A minibinder against malate–CoA ligase subunit beta

The target is the beta subunit of a bacterial malate–CoA ligase. Its site combines a hydrophobic patch, built from strands and a helix, with neighbouring loops and several acidic side chains.

Target sequence: MNFEEHAAKPLLANHGIAVPASRLAKTPDEAAAAASEIGPCVVKAQVPTGKRGKAGGIKLAANADEARTHASNIIGMTIGGWPVEKVMIEAQTPIARELYAAIVNDSASKGPMLLFSPMGGMDVEEAAEADPNAMRHVVIPIAEGLSEAAARQAVSGLDLNAVEDDLVSTLLKLYEAYRALDAELLEINPLVITKDNRVIALDCKLTVDDSAAPRQQEIIGLAAPEKYTTLEAAAAAEGLKYIELGGSVGVLANGAGLTMTTMDAIAHYGGSPANFLEIGGEAYTKAKTALSILLENKNMKSLLVNFCGAFARTDVMAEGVVSAWLELKPDVPIFFTIHGTGEDEAVALVKDRLGIEPFDLMDDAVKAAVAAAAN

Starting binder sequence: MTLTELFRLYVNGKIDVEEYVQRLFDHPLFEKATSDSKRKMFYIYLAYMSGKISGEEAIKMVERFEEIMRNQ

Predicted structure:
């Protein structure tokens, strides 16, 4: 789940990272009132996307009248495909230096990574083009976390001595916030040094792991609403009940109960389900459409097929899946567990056509699918 | 019927999971909900089914989420 700046910055402040005074405004009159209280300010479009400044979504305002004018021009814009419905009115900060700091999930090290650069206030991609060596990468060991020594090394040699201790403290707090919030990405761009040597976060991009929703109940309502996914729309048009969940283990099962049981088993064995998918009517008539939707999910690393039933013939369902799989020729590993009417024929079909041995026990199929998704 | 009342029927064993899912997807508030809201609801269901949260805790979370969805 993604957070807009106005929702993310209070979360930084709760972890002791300094942010400017601000107020959210949904109308030009609210922006003027906020500016009257705050003084000289910045009017900032609130959308869950970057590059707002280049789009004209960030404007300085000396007073309430300017804040009203900027808000009236900005509210109703489209930035990165998002309508701007609100602005944040933020106290101006006397900037001496603009830095970049982020904690990300790093796929190569399979853990958190600190990113730090003296080239803040610009798009990360543009900064990399201007100086490819400016970005510093610090692998964070999961057991120990970010050490003071590693944080100090990350800021060293950049003429930052006057604020070094405050920067190191800020980076340590950033890592603590990343862990406490179950973040996948926590980015400050820019992280500024003021003319009076204060360290302040002027922006925040936060993405939280969706599977953490049960343990992040206090912040879940602050997240920006996502639009429907293309796959969810395509599934609905075909009469399929599909929810994109963001995990890596795909699920195809006959019926909502078996689907939910399979998803629970994936979580139990340390995996994360990529989807919920329930096929209305007969599964074999929509097997190709269902597989096409599942295979378009870029997060899916393995597929578990779990067919069980006394009423629906499992050999007919398996034929639909096997025929569609052979036509689509995906690179994703597939795992089967099949029980019920026609299971001997279904098992033989899978063996003969795919060269794959179905699992006798659902738990063994789940473990295999989870292991395959982890590599 | 509210999403919370529907989920309570499921938690209390008055309807099975098949009926629950069918009625959930047919519910006007869920049908019009954002992808994010639908996904978060399903993670609450998984936490309940796995025993990580009680039925009472899950009902309170669904109630909170229903309020959020009404305001979208």

The binder is a 72-residue helical protein, so residues numbered above 200 belong to the target, as do the Met1 and Asn2 mentioned here. Its helices 2 and 4 cover Ile243, Met260 and Phe276, while helix 5 lies beside Gln217 and Ile220. All structures are predicted, and every binding outcome is computed from them rather than measured.

In round one, after Leu46→Ile in helix 4, the binder is predicted to hold the target more loosely than the starting design, which remains the parent. Either side chain rests on Met263, but binder Arg39 loses its packing against Asp210, and Tyr43 against Ser211. Branching close to the backbone may shift how the helix sits.

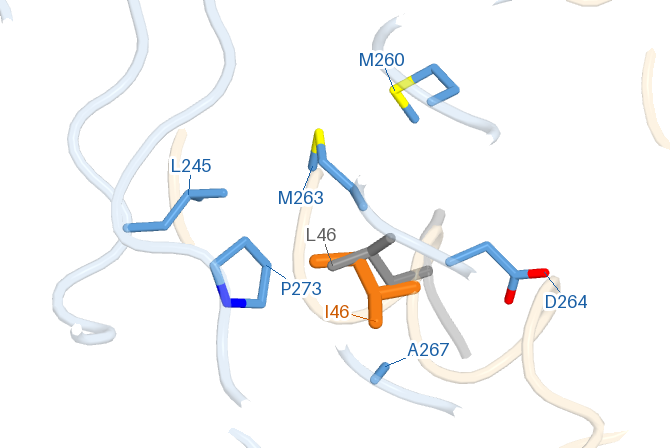
Leu46→Ile near target Met260, Met263 and Pro273, with the old side chain gray, the new one orange and target residues blue. The close-ups each come from a single predicted structure, whose polar contacts are dashed; the text goes by what most predictions agree on, which may be fewer bonds.

Round two, Lys38→Arg/Lys40→Gln in helix 4, renders the modelled binder stickier and gives a new parent. Arg38 keeps the contact with Ile243, adds Tyr228 and hydrogen-bonds to the Lys227 backbone, a good use of a guanidinium group. Gln40 gives up the lysine's contacts with Met1 and Ile220, and binder Asp36 no longer sits near the like charges of Asp210 and Glu226. Either the added loop contacts or the eased repulsion could account for the gain.

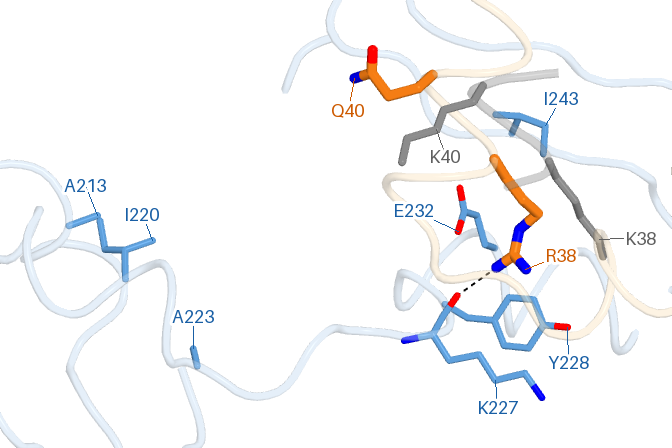
Lys38→Arg/Lys40→Gln with target Ile220, Lys227, Tyr228 and Ile243.

For Asp36→Gln/Ser50→Gly in round three, the computed result is a gain in binding, and both helix 4 mutations are kept. Neutral Gln36 leans on target Met1, where the aspartate had no lasting partner. Ser50 only grazed Asp264, whereas Gly50 hydrogen-bonds to it through the backbone, perhaps because it can come closer. Their contributions cannot be separated.

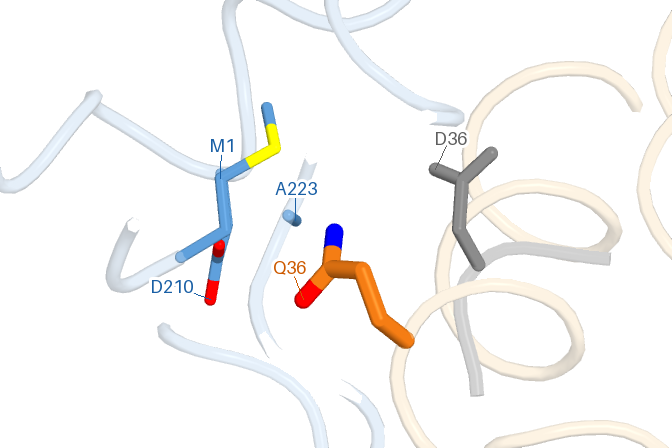
Asp36→Gln beside target Met1, Asp210 and Ala223.

With Gln22→Tyr/Leu46→Ile in place in round four, the binder is predicted to underperform the parent. In helix 2, Tyr22 forfeits the glutamine's hydrogen bond to Lys241 and finds no replacement. Ile46 reaches Pro273 as well as Met263, but binder Val17 and Glu18 each lose a contact. Isoleucine was already unfavorable alone, so the tyrosine need not be responsible.

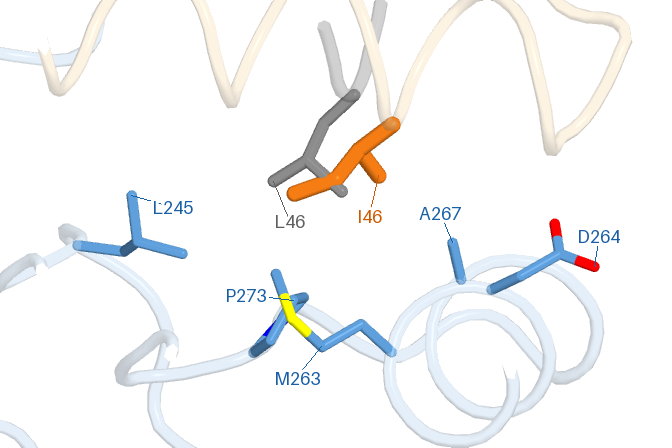
Leu46→Ile among target Leu245, Met263 and Pro273.

Adding Arg64→Glu in round five is expected to make binding no different, and the parent stays. The helix 5 arginine lies against Gln217 and hydrogen-bonds to its backbone; glutamate does neither. That interaction therefore seems dispensable.

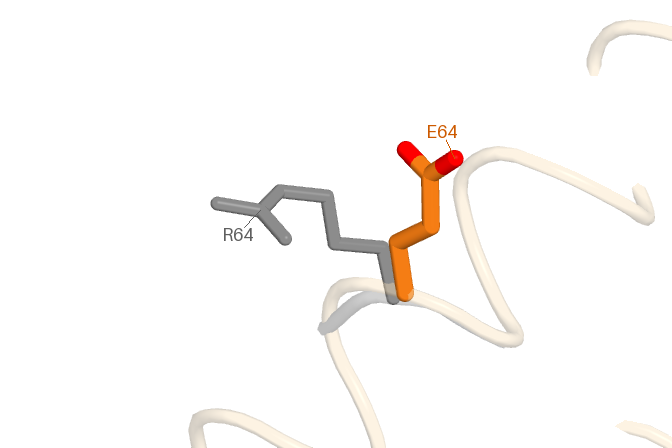
Arg64→Glu, with the old binder laid onto the new pose and no target residue near enough to draw.

After Met61→Gln/Phe65→Leu in round six, the binder is predicted to grip more tightly and becomes the parent. Gln61 trades methionine's packing on Pro214 and Gln217 for a hydrogen bond to Gln217, a natural pairing of amides. The smaller Leu65 lets go of Ile220. Meanwhile binder Gln36 bonds to the Ala224 backbone and Tyr43 meets Ala213 and Pro214, so these helix 5 changes may help helix 4 settle.

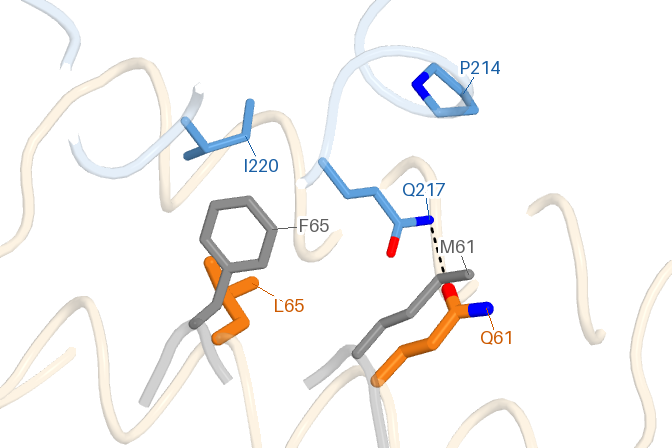
Met61→Gln/Phe65→Leu opposite target Pro214, Gln217 and Ile220.

In round seven, Ala33→Tyr/Gln36→Lys leaves the modelled binder less sticky than the parent. Loop position 33 only brushes Lys227 with either residue. Lys36 loses the glutamine's packing on target Met1 and Ala223 and its bond to Ala224. That looks the likelier cause, though the mutations are not tested apart.

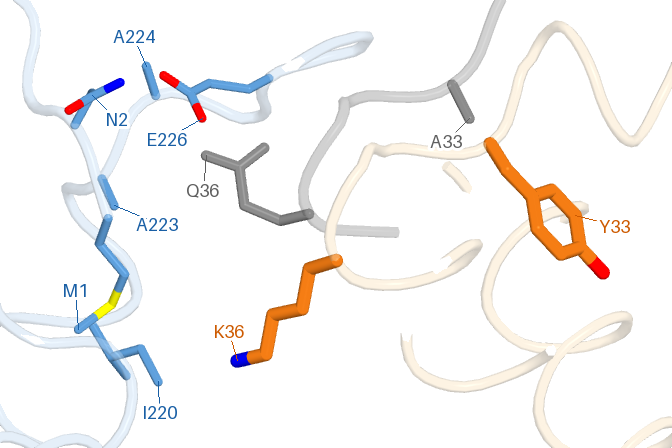
Ala33→Tyr/Gln36→Lys near target Met1, Asn2, Ala223 and Ala224.

For Arg38→Pro/Met49→Tyr in round eight, the prediction is a loss relative to the parent. Tyr49 keeps methionine's contacts with Met260 and Asp264 and adds a hydrogen bond to Thr261. Pro38, however, abandons Lys227 and Tyr228 and scarcely reaches Ile243. Proline also lacks a backbone amide hydrogen and may disturb the start of helix 4.

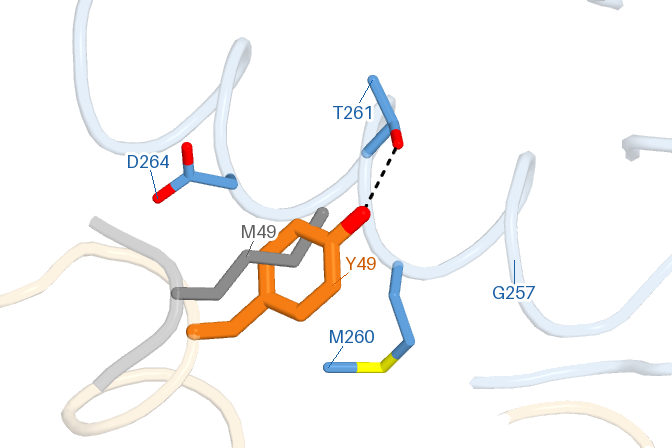
Met49→Tyr beside target Met260, Thr261 and Asp264.

With Phe42→Leu/Leu46→Lys in round nine, the binder is predicted to fall far below the parent. Leu42 retains Ile243 and Phe276 but exchanges Met260 for Leu245. Lys46 comes away from Met263 and Asp264 and makes only glancing contacts. Removing an aromatic ring and introducing a charge at the hydrophobic patch could both be costly.

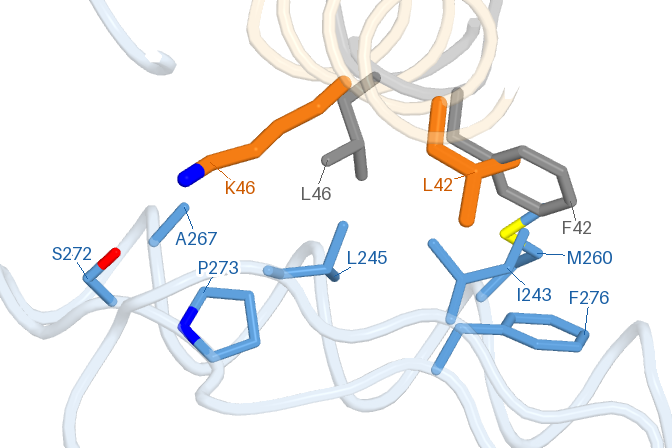
Phe42→Leu/Leu46→Lys with target Ile243, Leu245, Met260 and Phe276.

Adding Tyr45→Ile in round ten is expected to tighten binding, and it is carried forward. Both residues touch Met260 from helix 4, but with isoleucine, binder Val21 and Leu46 close onto that methionine too. The compact side chain plausibly lets its neighbours pack better, outweighing the loss of the bond from binder Gln22 to Lys241.

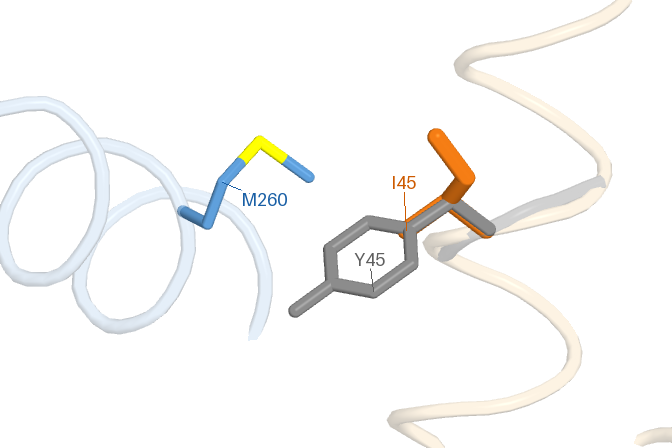
Tyr45→Ile against target Met260.

After Gln36→Arg/Leu46→Phe in round eleven, the predicted hold is far looser than the parent's. Arg36 touches target Met1 but lacks the bond to Ala224. Phe46 keeps leucine's partners, Met260 and Met263, yet the hydrogen bonds from binder Arg39 to Glu244 and Gly50 to Asp264 disappear. The larger ring may prop helix 4 away, although the arginine could share the blame.

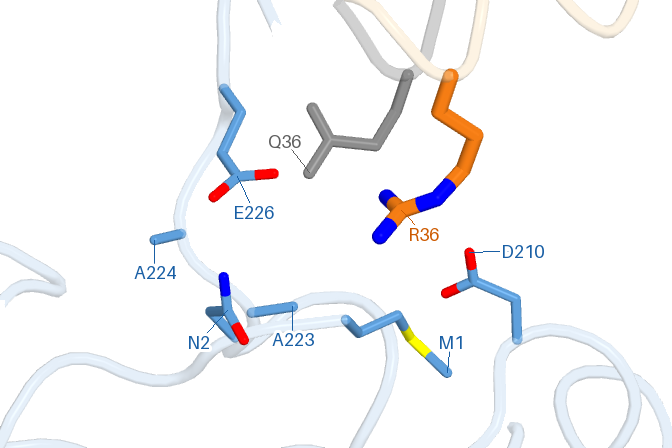
Gln36→Arg near target Met1, Asp210, Ala224 and Glu226.

In round twelve, Phe25→Asp/Arg38→Tyr makes the modelled binder far less sticky. The variant cannot be placed reliably on the target, so its contacts are unknown. In the parent, Phe25 of helix 2 covers Lys241, Ile243 and Phe276, while Arg38 holds the loop. Aspartate would probably suit that largely nonpolar surface poorly, and tyrosine may not reproduce arginine's hydrogen bond.

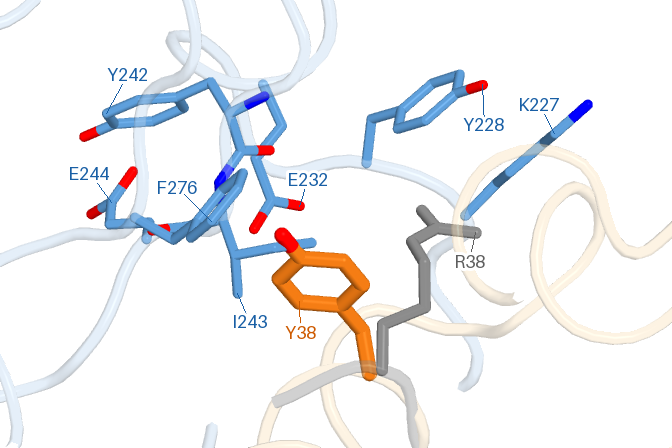
Arg38→Tyr, with the variant laid onto the parent's pose near target Lys227, Tyr228 and Ile243.

For Asp26→Thr/Phe30→Leu in round thirteen, computed binding is on a par with the parent, which is retained. Position 26 in helix 2 has no persistent contact either way, and Leu30 in helix 3 loses only a faint touch on Ile243. Contacts gained elsewhere, including a salt bridge from binder Arg38 to Glu232, bring no evident benefit.

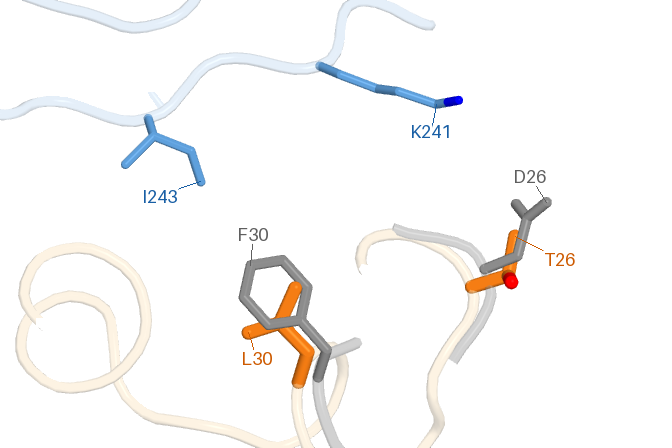
Asp26→Thr/Phe30→Leu with target Lys241 and Ile243.

With Gln22→Val/Tyr43→Trp in round fourteen, the binder is predicted to match the parent, and neither mutation is kept. Position 22 is marginal before and after. In helix 4, Trp43 retains Ser211 and Leu245, adds Asp210 and Pro273, and hydrogen-bonds to the backbone of Leu245 instead of Gly246. Either aromatic donor seems to serve.

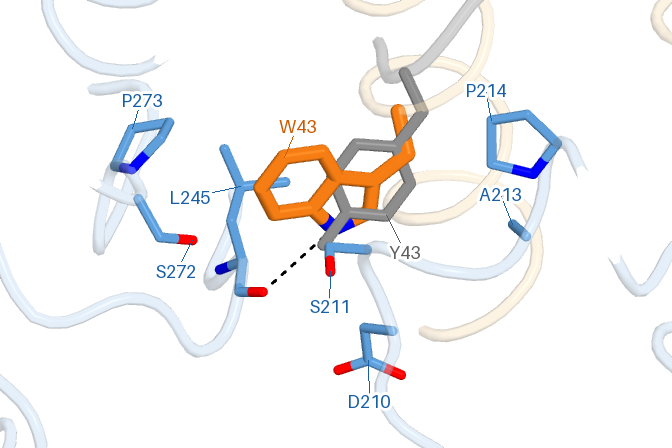
Tyr43→Trp among target Asp210, Ser211, Leu245 and Pro273.

Adding Glu18→Asp/Ile45→Ala in round fifteen is expected to leave binding about the same, so the parent stands. Asp18 in helix 2 stays against Gly257 and gains hydrogen bonds to the backbone of Ala256 and Gly257, while Ala45 hardly reaches Met260. A polar gain may offset a packing loss, or both may be small.

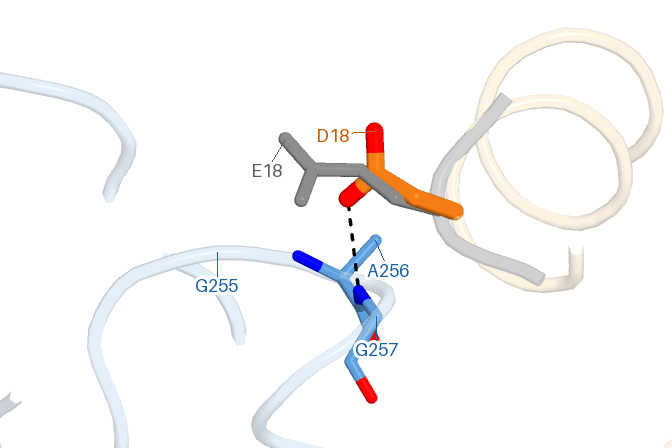
Glu18→Asp beside target Gly255, Ala256 and Gly257.

The best design is the round ten variant, carrying Asp36→Gln/Lys38→Arg/Lys40→Gln/Tyr45→Ile/Ser50→Gly/Met61→Gln/Phe65→Leu. It is predicted to bind far better than the start, with a confidently modelled interface.

Final binder sequence: MTLTELFRLYVNGKIDVEEYVQRLFDHPLFEKATSQSRRQMFYIILAYMGGKISGEEAIKQVERLEEIMRNQ

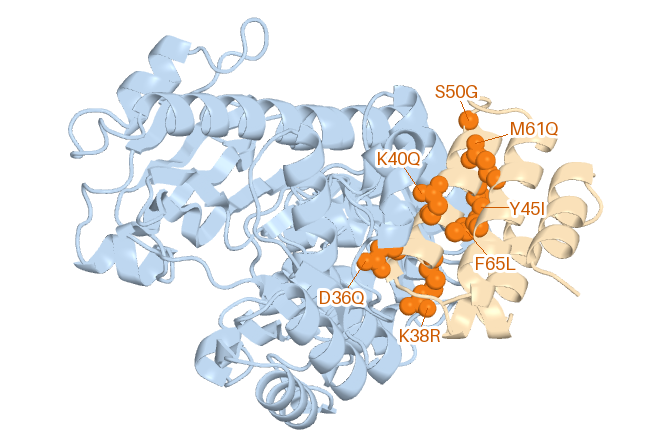
The final complex, with the target pale blue, the binder pale orange and side chains that differ from the start as orange spheres.

The predictions favor a closely fitted hydrophobic centre: binder Val21, Phe25 and Phe42 over the target's Ile243, Met260 and Phe276 patch, with Ile45, Leu46 and Met49 gathered around Met260. Around it they favor hydrogen-bond donors that reach target backbone, namely Gln36, Arg38 and tyrosine or tryptophan at 43. The best design also pairs Arg39 with Asp210 and brings the Gly50 backbone to Asp264. Binder positions 26, 30 and 64 seem tolerant, and helix 5 needs no bulky hydrophobic contact.

The predictions argue most directly against isoleucine at 46. On the evidence of paired mutations only, they also discourage lysine or phenylalanine there, a positive charge at 36, proline or tyrosine at 38, and giving up the aromatic rings at 25 and 42.